Mutations at the interface of an antibody Fv with a DUF1659 protein

The binder, an antibody Fv, covers a helix, the loop after it and the start of a strand on the DUF1659 domain-containing protein from Candidatus Epulonipiscium sp. All structures and outcomes here are computed predictions, untested by experiment.

Target sequence: MALVTNVTGTKLNLKFQDGDKSISKTYGNIKADATDQNIYDVAKNIASLSEKAVESVKKIVETELAEV

Starting design: VH: EVQLVESGGGLVQPGGSLRLSCAASGFSISSYNMHWVRQAPGKGLEWVGWIGAKLGFSDYADSVKGRFTISADTSKNTAYLQMNSLRAEDTAVYYCARGGRKRSYWGQGTLVTVSS VL: DIQMTQSPSSLSASVGDRVTITCRASQDISKLLAWYQQKPGKAPKLLIYSADTLQSGVPSRFSGSGSGTDFTLTISSLQPEDFATYYCQQLYQWPFTFGQGTKVEIK

The two are predicted to dock like this:
């Protein structure tokens, strides 16, 4: 019995400082073959268009466990 | 009251270095993107670069890339423009500004003259 | 890079005239364009953002229009304090380029 892990989705989360709170935005539509540097470059481009500074960038990876 | 004050301009020889400061008050630079814009005497406005101080995101115009570095010290609420390998064409008034898609707050500028 | 082309480069006008300045982007920038006024020795002042939204405290004789690649700043009745240089700036993607400027002079 062997388990395999399959990536089924990748998302980008940006958190922006807003006073004492943070506002979080999650972006789907990340290509399966995107590298971490590609994703970080996308995050940087999104951040450059904002008035508010980004406080964190996260990659969210969804995986499926399956038995072969 | 939001205010931005640039300082550190002056006369410098070609190939020299200079660091400009942009002191912010009325807001925290850790919460806003900061931009540098310059204007050569008698010429138009040229975007220089930006910084997001929290994560240190920055980008630069091709004309200054590799020579200029934007940084921030959030404890002093101040952004910096480090200019290295200065050239005569870098002679300009340098402004700092707050924001991304609109620039409603600008400093009064500091003059940098690069001349032998 | 997105090139911003202003027209005209300069103009002469009289107090009371209607003044129109245009700005063209080398690619579609949606409505992500700002207009600035600059007087000699002063920092630029924001007039219009998002192509057509008037900044707080700016007189209503200033208006902006356009989307995509073609944008217009209009001063409906020129006042003595409006003699200045005007710049557009695209805010669609870095480098956030400016037009070359339009100098409005007294006739």
């Amino acid at each position: 019995m062997a388990l395999v892990t399959n990536v089924t989705g990748t998302k980008l989360n940006l958190k922006f400082q807003d006073g004492d709170k943070s506002i979080s935005k999650t972006y789907g539509n990340i290509k399966a073959d995107a590298t971490d540097q590609n994703i970080y470059d996308v995050a940087k481009n999104i951040a450059s268009l904002s008035e508010k500074a980004v406080e964190s960038v996260k990659k969210i990876v969804e995986t499926e466990l399956a038995e072969v | 009251e939001v205010q931005l004050v640039e300082s550190g301009g002056g006369l410098v020889q070609p190939g020299g270095s200079l660091r400009l400061s942009c002191a912010a008050s009325g807001f925290s630079i850790s919460s806003y993107n900061m931009h540098w814009v310059r204007q050569a005497p008698g010429k138009g406005l040229e975007w220089v670069g930006w910084i997001g101080a929290k994560l240190g995101f920055s980008d630069y115009a091709d004309s200054v890339k590799g020579r200029f570095t934007i940084s921030a010290d959030t404890s002093k609420n101040t952004a910096y423009l480090q200019m290295n390998s200065l050239r005569a064409e870098d002679t300009a008034v340098y402004y700092c500004a707050r924001g991304g898609r609109k620039r409603s707050y600008w400093g009064q500028g500091t003059l940098v003259t690069v001349s032998s | 890079d997105i090139q911003m082309t202003q027209s005209p480069s300069s103009l002469s006008a009289s107090v009371g005239d209607r003044v129109t300045i245009t700005c063209r982007a080398s690619q579609d920038i949606s409505k992500l364009l700002a207009w600035y006024q600059q007087k000699p020795g002063k920092a630029p002042k924001l007039l219009i953002y998002s192509a057509d939204t008037l900044q707080s405290g700016v007189p209503s004789r200033f208006s902006g229009s356009g989307s995509g690649t073609d944008f217009t700043l209009t001063i409906s009745s020129l006042q003595p304090e409006d003699f200045a240089t005007y710049y557009c700036q695209q805010l669609y993607q870095w480098p956030f380029t400016f037009g070359q400027g339009t100098k409005v002079e007294i006739k």

Numbering is sequential along each chain rather than by an antibody scheme. Binder residues are marked heavy or light, and all others belong to the target. At the start, heavy CDR2 lies against the helix around Lys44 and Ala47 and reaches the strand at Glu55. Heavy CDR1 and CDR3 meet the loop around Glu51, while light Phe96 rests on Ser48 and Leu49. Each round is compared with the reference, the best design so far.

1. The first round pairs heavy Ser31Tyr with heavy Arg103His. The serine, in CDR1, shares a backbone hydrogen bond with Ala53, while the arginine, in CDR3, has no stable target contact. The predicted effect is positive, and both mutations enter the reference. The tyrosine keeps the bond and packs against Gln17 and Gly19, whereas the histidine finds no steady partner. The added packing may help, but neither mutation is tested alone.

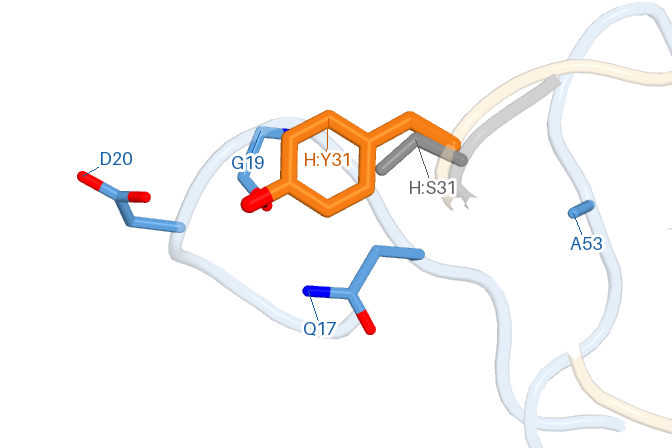
Heavy Ser31Tyr, with the old side chain in gray, the new one in orange, and target Gln17, Gly19, Asp20 and Ala53 in blue. Each close-up shows one of several predicted models, with close polar atoms joined by dashes; a bond that most other predictions lack is treated as absent in the text.

2. Heavy Lys54Thr shortens a CDR2 side chain that lies against Glu55. The predicted effect is neutral, so the reference stands. Threonine only grazes Gln17, Val54 and Glu55, suggesting that the lysine's packing contributes little.

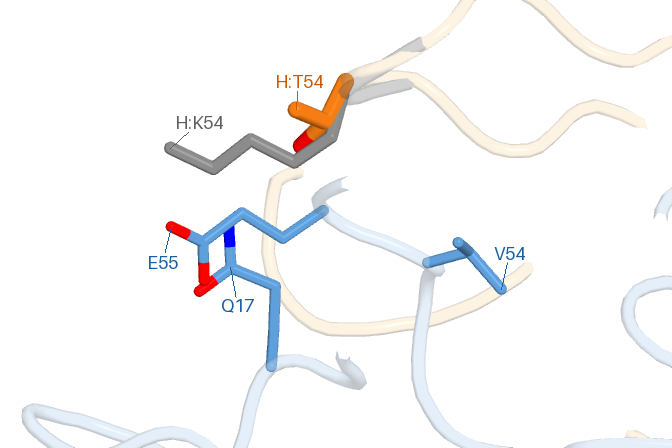
Heavy Lys54Thr beside target Gln17, Val54 and Glu55.

3. Heavy Ser58Thr alters a CDR2 residue whose backbone hydrogen-bonds to Lys44. The prediction is essentially unchanged, and serine stays. Threonine makes the same bond, as expected of a main-chain contact.

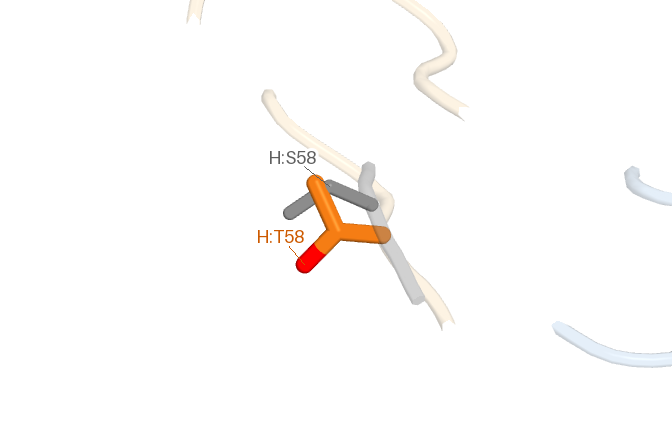
Heavy Ser58Thr, with no target residue close enough to be drawn.

4. Heavy Tyr31Ser is combined with heavy Arg101Lys in CDR3. The tyrosine covers Gln17 and Gly19, and the arginine rests on Leu49. Together they have a negative predicted effect and are discarded. Serine retains only the Ala53 bond, while lysine forms a backbone-to-backbone bond with Leu49. Lost packing at either position could be responsible.

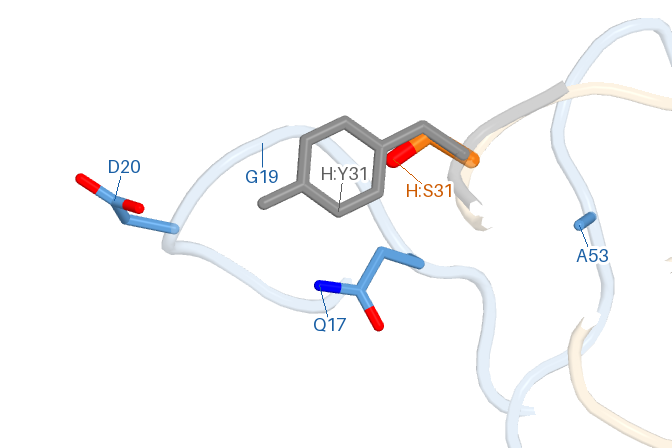
Heavy Tyr31Ser near target Gln17, Gly19, Asp20 and Ala53.

5. This round introduces heavy Phe57Trp and heavy Gly100Phe. The CDR2 phenylalanine sits on Tyr40, Lys44, Ala47, Val54 and Val57, and the CDR3 glycine brushes Leu49, Ser50 and Glu51. The predicted effect is positive, and both are carried forward. Tryptophan keeps the packing, reaches Ala43 and hydrogen-bonds to Tyr40. Heavy Phe100 scarcely meets Glu51, but that glutamate changes partners: it loses heavy Tyr32 and a salt bridge with heavy Arg98, and gains packing from heavy Arg101 and bonds from the backbones of heavy Lys102 and His103. The benefit may come from the larger ring, the rearranged contacts or both.

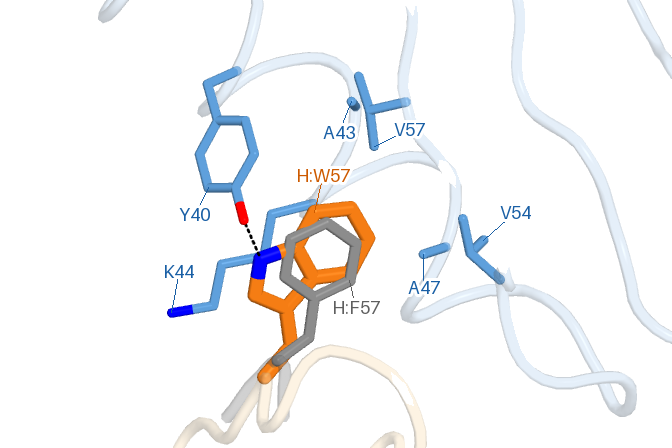
Heavy Phe57Trp among target Tyr40, Ala43, Lys44, Ala47, Val54 and Val57.

6. Light Gln93Glu puts a charge on a CDR3 residue that only skims Leu49. With a neutral predicted effect, it is not adopted. Glutamate makes equally little contact, probably because the position is peripheral.

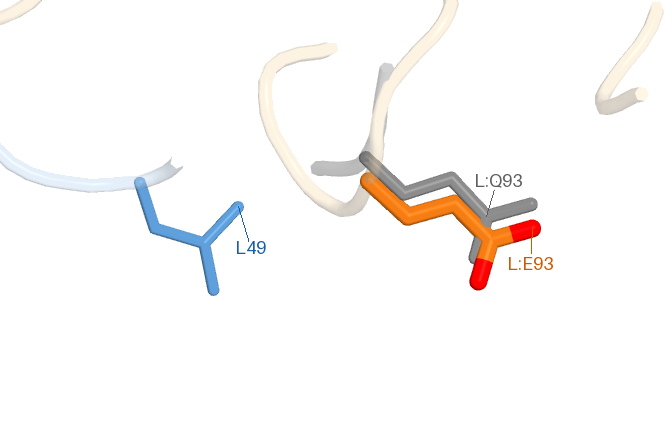
Light Gln93Glu beside target Leu49.

7. Heavy Leu55Arg replaces a CDR2 leucine packed against Val54 and Glu55. Here the predicted effect is negative, and leucine is retained. Arginine keeps those contacts and adds hydrogen bonds to Tyr40 and the Glu55 backbone; among shifts elsewhere, heavy Arg101 loses its packing on Leu49. The new bonds may not repay the cost of stripping water from a charge beside a hydrophobic patch.

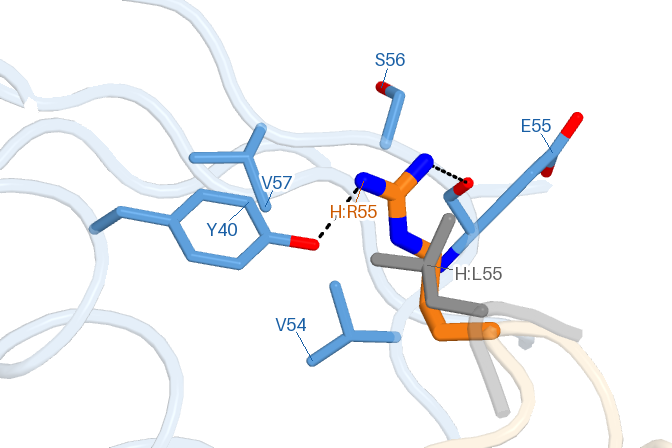
Heavy Leu55Arg with target Tyr40, Val54, Glu55, Ser56 and Val57.

8. Heavy Tyr31Trp accompanies light Leu91Phe. The tyrosine lies on Gln17 and Gly19 and bonds to the backbones of Gly19 and Ala53, while the CDR3 leucine hardly reaches Leu49. The predicted effect is negligible, and neither is kept. Tryptophan preserves the Gly19 and Ala53 contacts, phenylalanine remains marginal, and heavy Arg101 loses contacts with Leu49 and Glu51. The extra bulk appears to bring no net advantage.

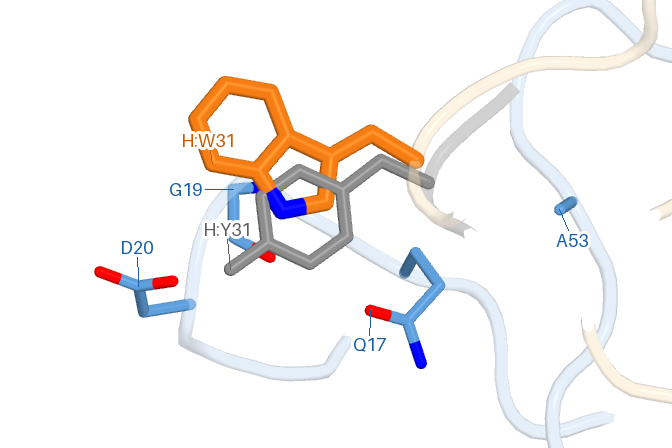
Heavy Tyr31Trp near target Gln17, Gly19, Asp20 and Ala53.

9. Heavy Tyr32Arg and heavy Phe100Leu replace a CDR1 ring resting on Lys52 and a CDR3 ring grazing Glu51. The predicted effect is strongly negative, so both rings stay. Arginine lies against Glu51 and Lys52, leucine has no lasting contact, and heavy Arg101 loses its Leu49 bond and Glu51 packing. A positive charge beside Lys52 may be unfavorable, or either ring may support the binder's loops.

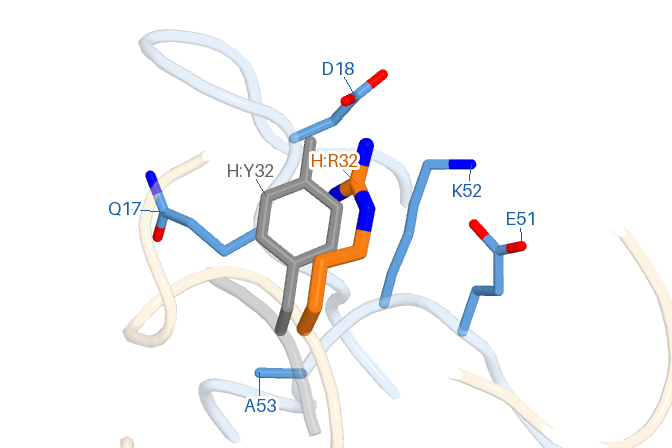
Heavy Tyr32Arg with target Gln17, Asp18, Glu51, Lys52 and Ala53.

10. Heavy Asp59Tyr changes the CDR2 aspartate that forms a salt bridge with Lys44. This single mutation has a large negative predicted effect and is dropped. Tyrosine packs against Lys44 but cannot pair with its charge, and the bond from heavy Ser58 to that lysine also disappears. A new hydrogen bond from light Trp94 to Asn45 evidently fails to compensate, which points to the charge pair as an anchor.

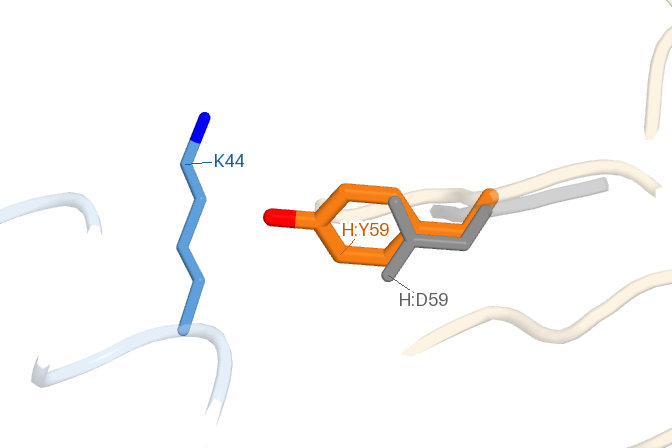
Heavy Asp59Tyr beside target Lys44.

11. Heavy Arg101Lys now appears alone. The arginine bonds to the Leu49 backbone and packs against Leu49 and Glu51. The predicted effect is positive, and lysine joins the reference. It keeps the Leu49 bond and Glu51 packing, and the backbones of heavy Phe100, Lys101 and Ser104 now also bond to Glu51. The slimmer side chain may let CDR3 close around the glutamate. The contrast with round 4 could reflect the accompanying mutation there or the changes adopted in round 5.

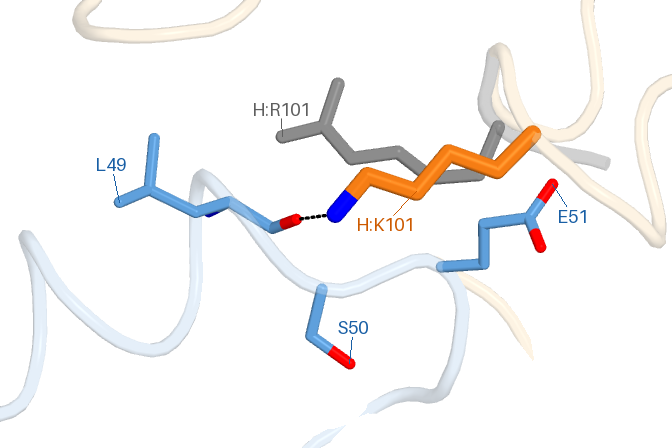
Heavy Arg101Lys with target Leu49, Ser50 and Glu51.

12. Heavy Tyr31Ser and heavy Lys54Thr are tried together, replacing the ring on Gln17 and Gly19 and the lysine on Glu55. The prediction hardly moves, and the reference holds. Serine keeps just the Ala53 bond, and threonine lightly touches Val54 and Glu55. Neither larger side chain seems essential in this background.

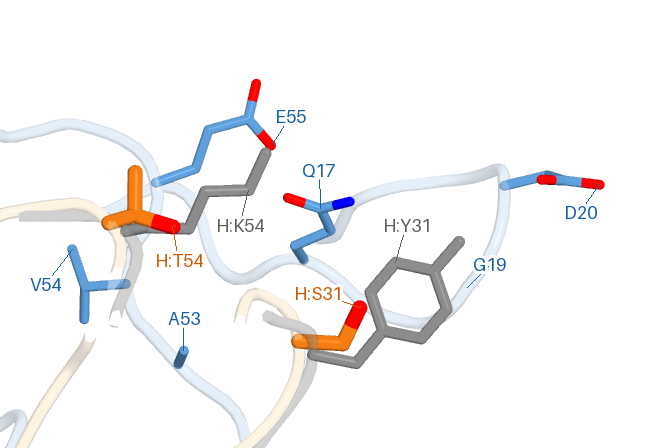
Heavy Tyr31Ser and Lys54Thr with target Gln17, Gly19, Asp20, Ala53, Val54 and Glu55.

13. Heavy Tyr31Ser is next paired with light Trp94Leu. The tyrosine covers Gln17 and Gly19, while the CDR3 tryptophan brushes Asn45 and Ser48. The predicted effect is neutral, and neither is adopted. Serine keeps the Ala53 bond and meets Gln17, leucine packs against Ser48, and heavy His103 reaches Lys52. This again suggests that the tyrosine ring is dispensable here.

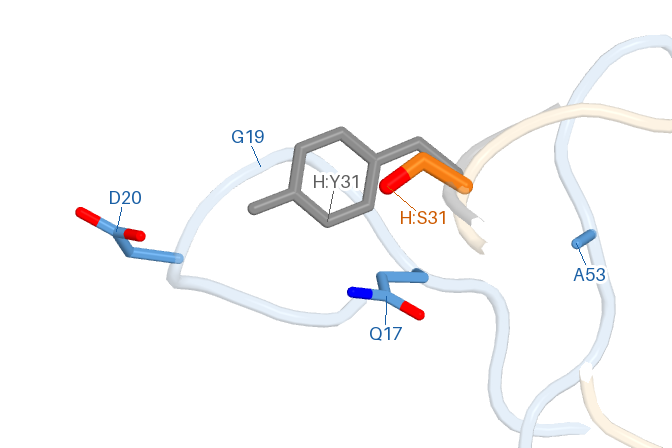
Heavy Tyr31Ser beside target Gln17, Gly19, Asp20 and Ala53.

14. Heavy Ser104Gly removes the side chain of a CDR3 residue whose backbone bonds to Glu51. A negative predicted effect leaves serine in place. Glycine makes only faint contact with Glu51, and the backbone bonds from heavy Phe100 and Lys101 vanish too. Glycine's flexibility probably loosens the loop around the glutamate.

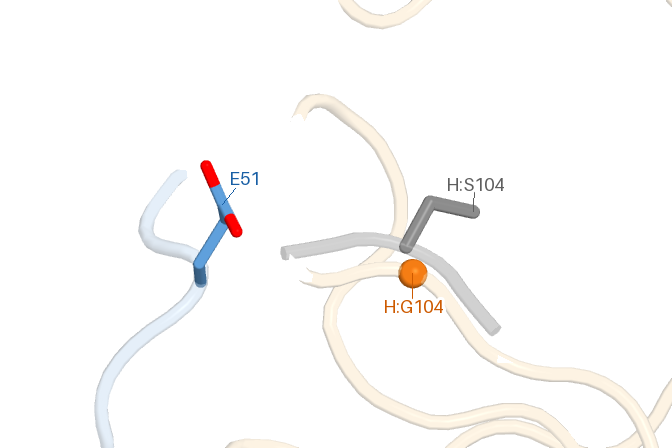
Heavy Ser104Gly beside target Glu51.

15. Heavy Tyr32Ile and light Tyr92Glu replace one tyrosine lying on Lys52 and another, in light CDR3, skimming Leu49. The predicted effect is sharply negative, and the pair is rejected. Isoleucine only grazes Glu51, Lys52 and Ala53, glutamate stays marginal, and the contacts lost elsewhere include the bond from heavy Lys102 to Glu51. With round 9, this suggests a role for the heavy Tyr32 ring, although neither round isolates it.

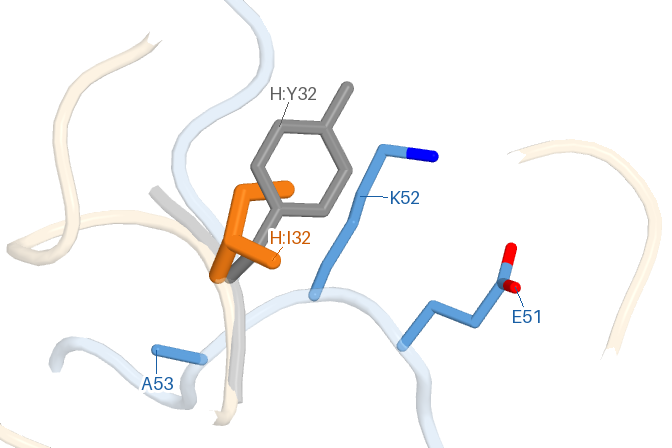
Heavy Tyr32Ile with target Glu51, Lys52 and Ala53.

16. Light Gln93Ala trims the glutamine at the fringe of Leu49. No appreciable effect is predicted, and the reference is unchanged. Alanine has the same faint contact, consistent with a tolerant position.

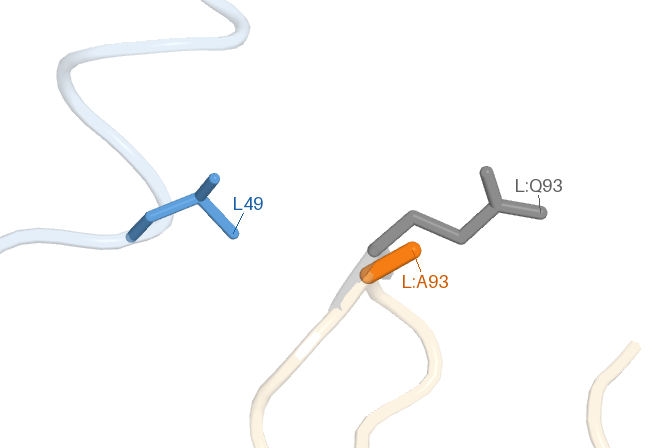
Light Gln93Ala near target Leu49.

17. Heavy Tyr31Leu comes with heavy Trp57Arg. The tyrosine covers Gln17 and Gly19, while the tryptophan bonds to Tyr40 and spans the patch between helix and strand. The predicted effect is strongly negative, and neither is kept. The binder can no longer be placed reliably, so no contacts explain the result. Putting a charge on the largely nonpolar patch is a plausible cause, though the leucine may contribute.

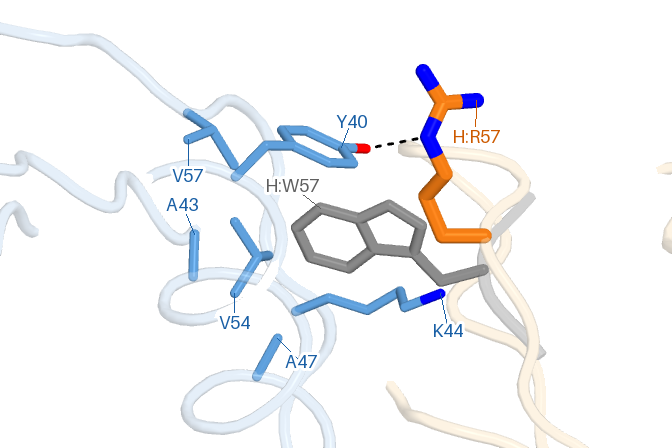
Heavy Trp57Arg with target Tyr40, Ala43, Lys44, Ala47, Val54 and Val57.

The best design is the reference from round 11, carrying heavy Ser31Tyr, Phe57Trp, Gly100Phe, Arg101Lys and Arg103His. It is predicted to be far better than the start, with moderate confidence in the modelled interface.

Final design: VH: EVQLVESGGGLVQPGGSLRLSCAASGFSISYYNMHWVRQAPGKGLEWVGWIGAKLGWSDYADSVKGRFTISADTSKNTAYLQMNSLRAEDTAVYYCARGFKKHSYWGQGTLVTVSS VL: DIQMTQSPSSLSASVGDRVTITCRASQDISKLLAWYQQKPGKAPKLLIYSADTLQSGVPSRFSGSGSGTDFTLTISSLQPEDFATYYCQQLYQWPFTFGQGTKVEIK

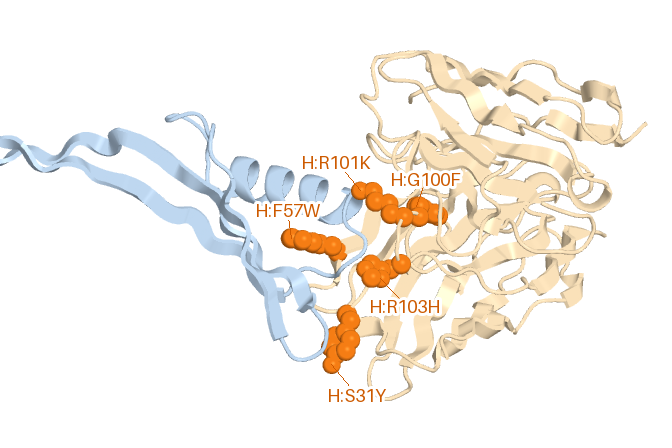
The final complex, with the target in pale blue, the binder in pale orange and the side chains that differ from the start as orange spheres.

Against this target, the predictions favor an interface carried mainly by the heavy chain. In CDR2, they favor a large aromatic at heavy 57 between helix and strand, a nonpolar leucine at heavy 55, and aspartate at heavy 59 to pair with Lys44. In CDR3, they favor a backbone that surrounds Glu51 with hydrogen bonds, supported by lysine at heavy 101 and serine at heavy 104. Tyrosine at heavy 32 also seems worth keeping, though the evidence there, as at heavy 57 and 100, comes from paired mutations. Heavy Asn33, heavy Trp50 and light Phe96 contact the target but remain untested, while heavy 31, 54 and 58 and light 91, 93 and 94 tolerate some variation. The predictions argue against breaking the Lys44 salt bridge, bringing arginine to the hydrophobic patch, or placing glycine at heavy 104 in the loop that holds Glu51.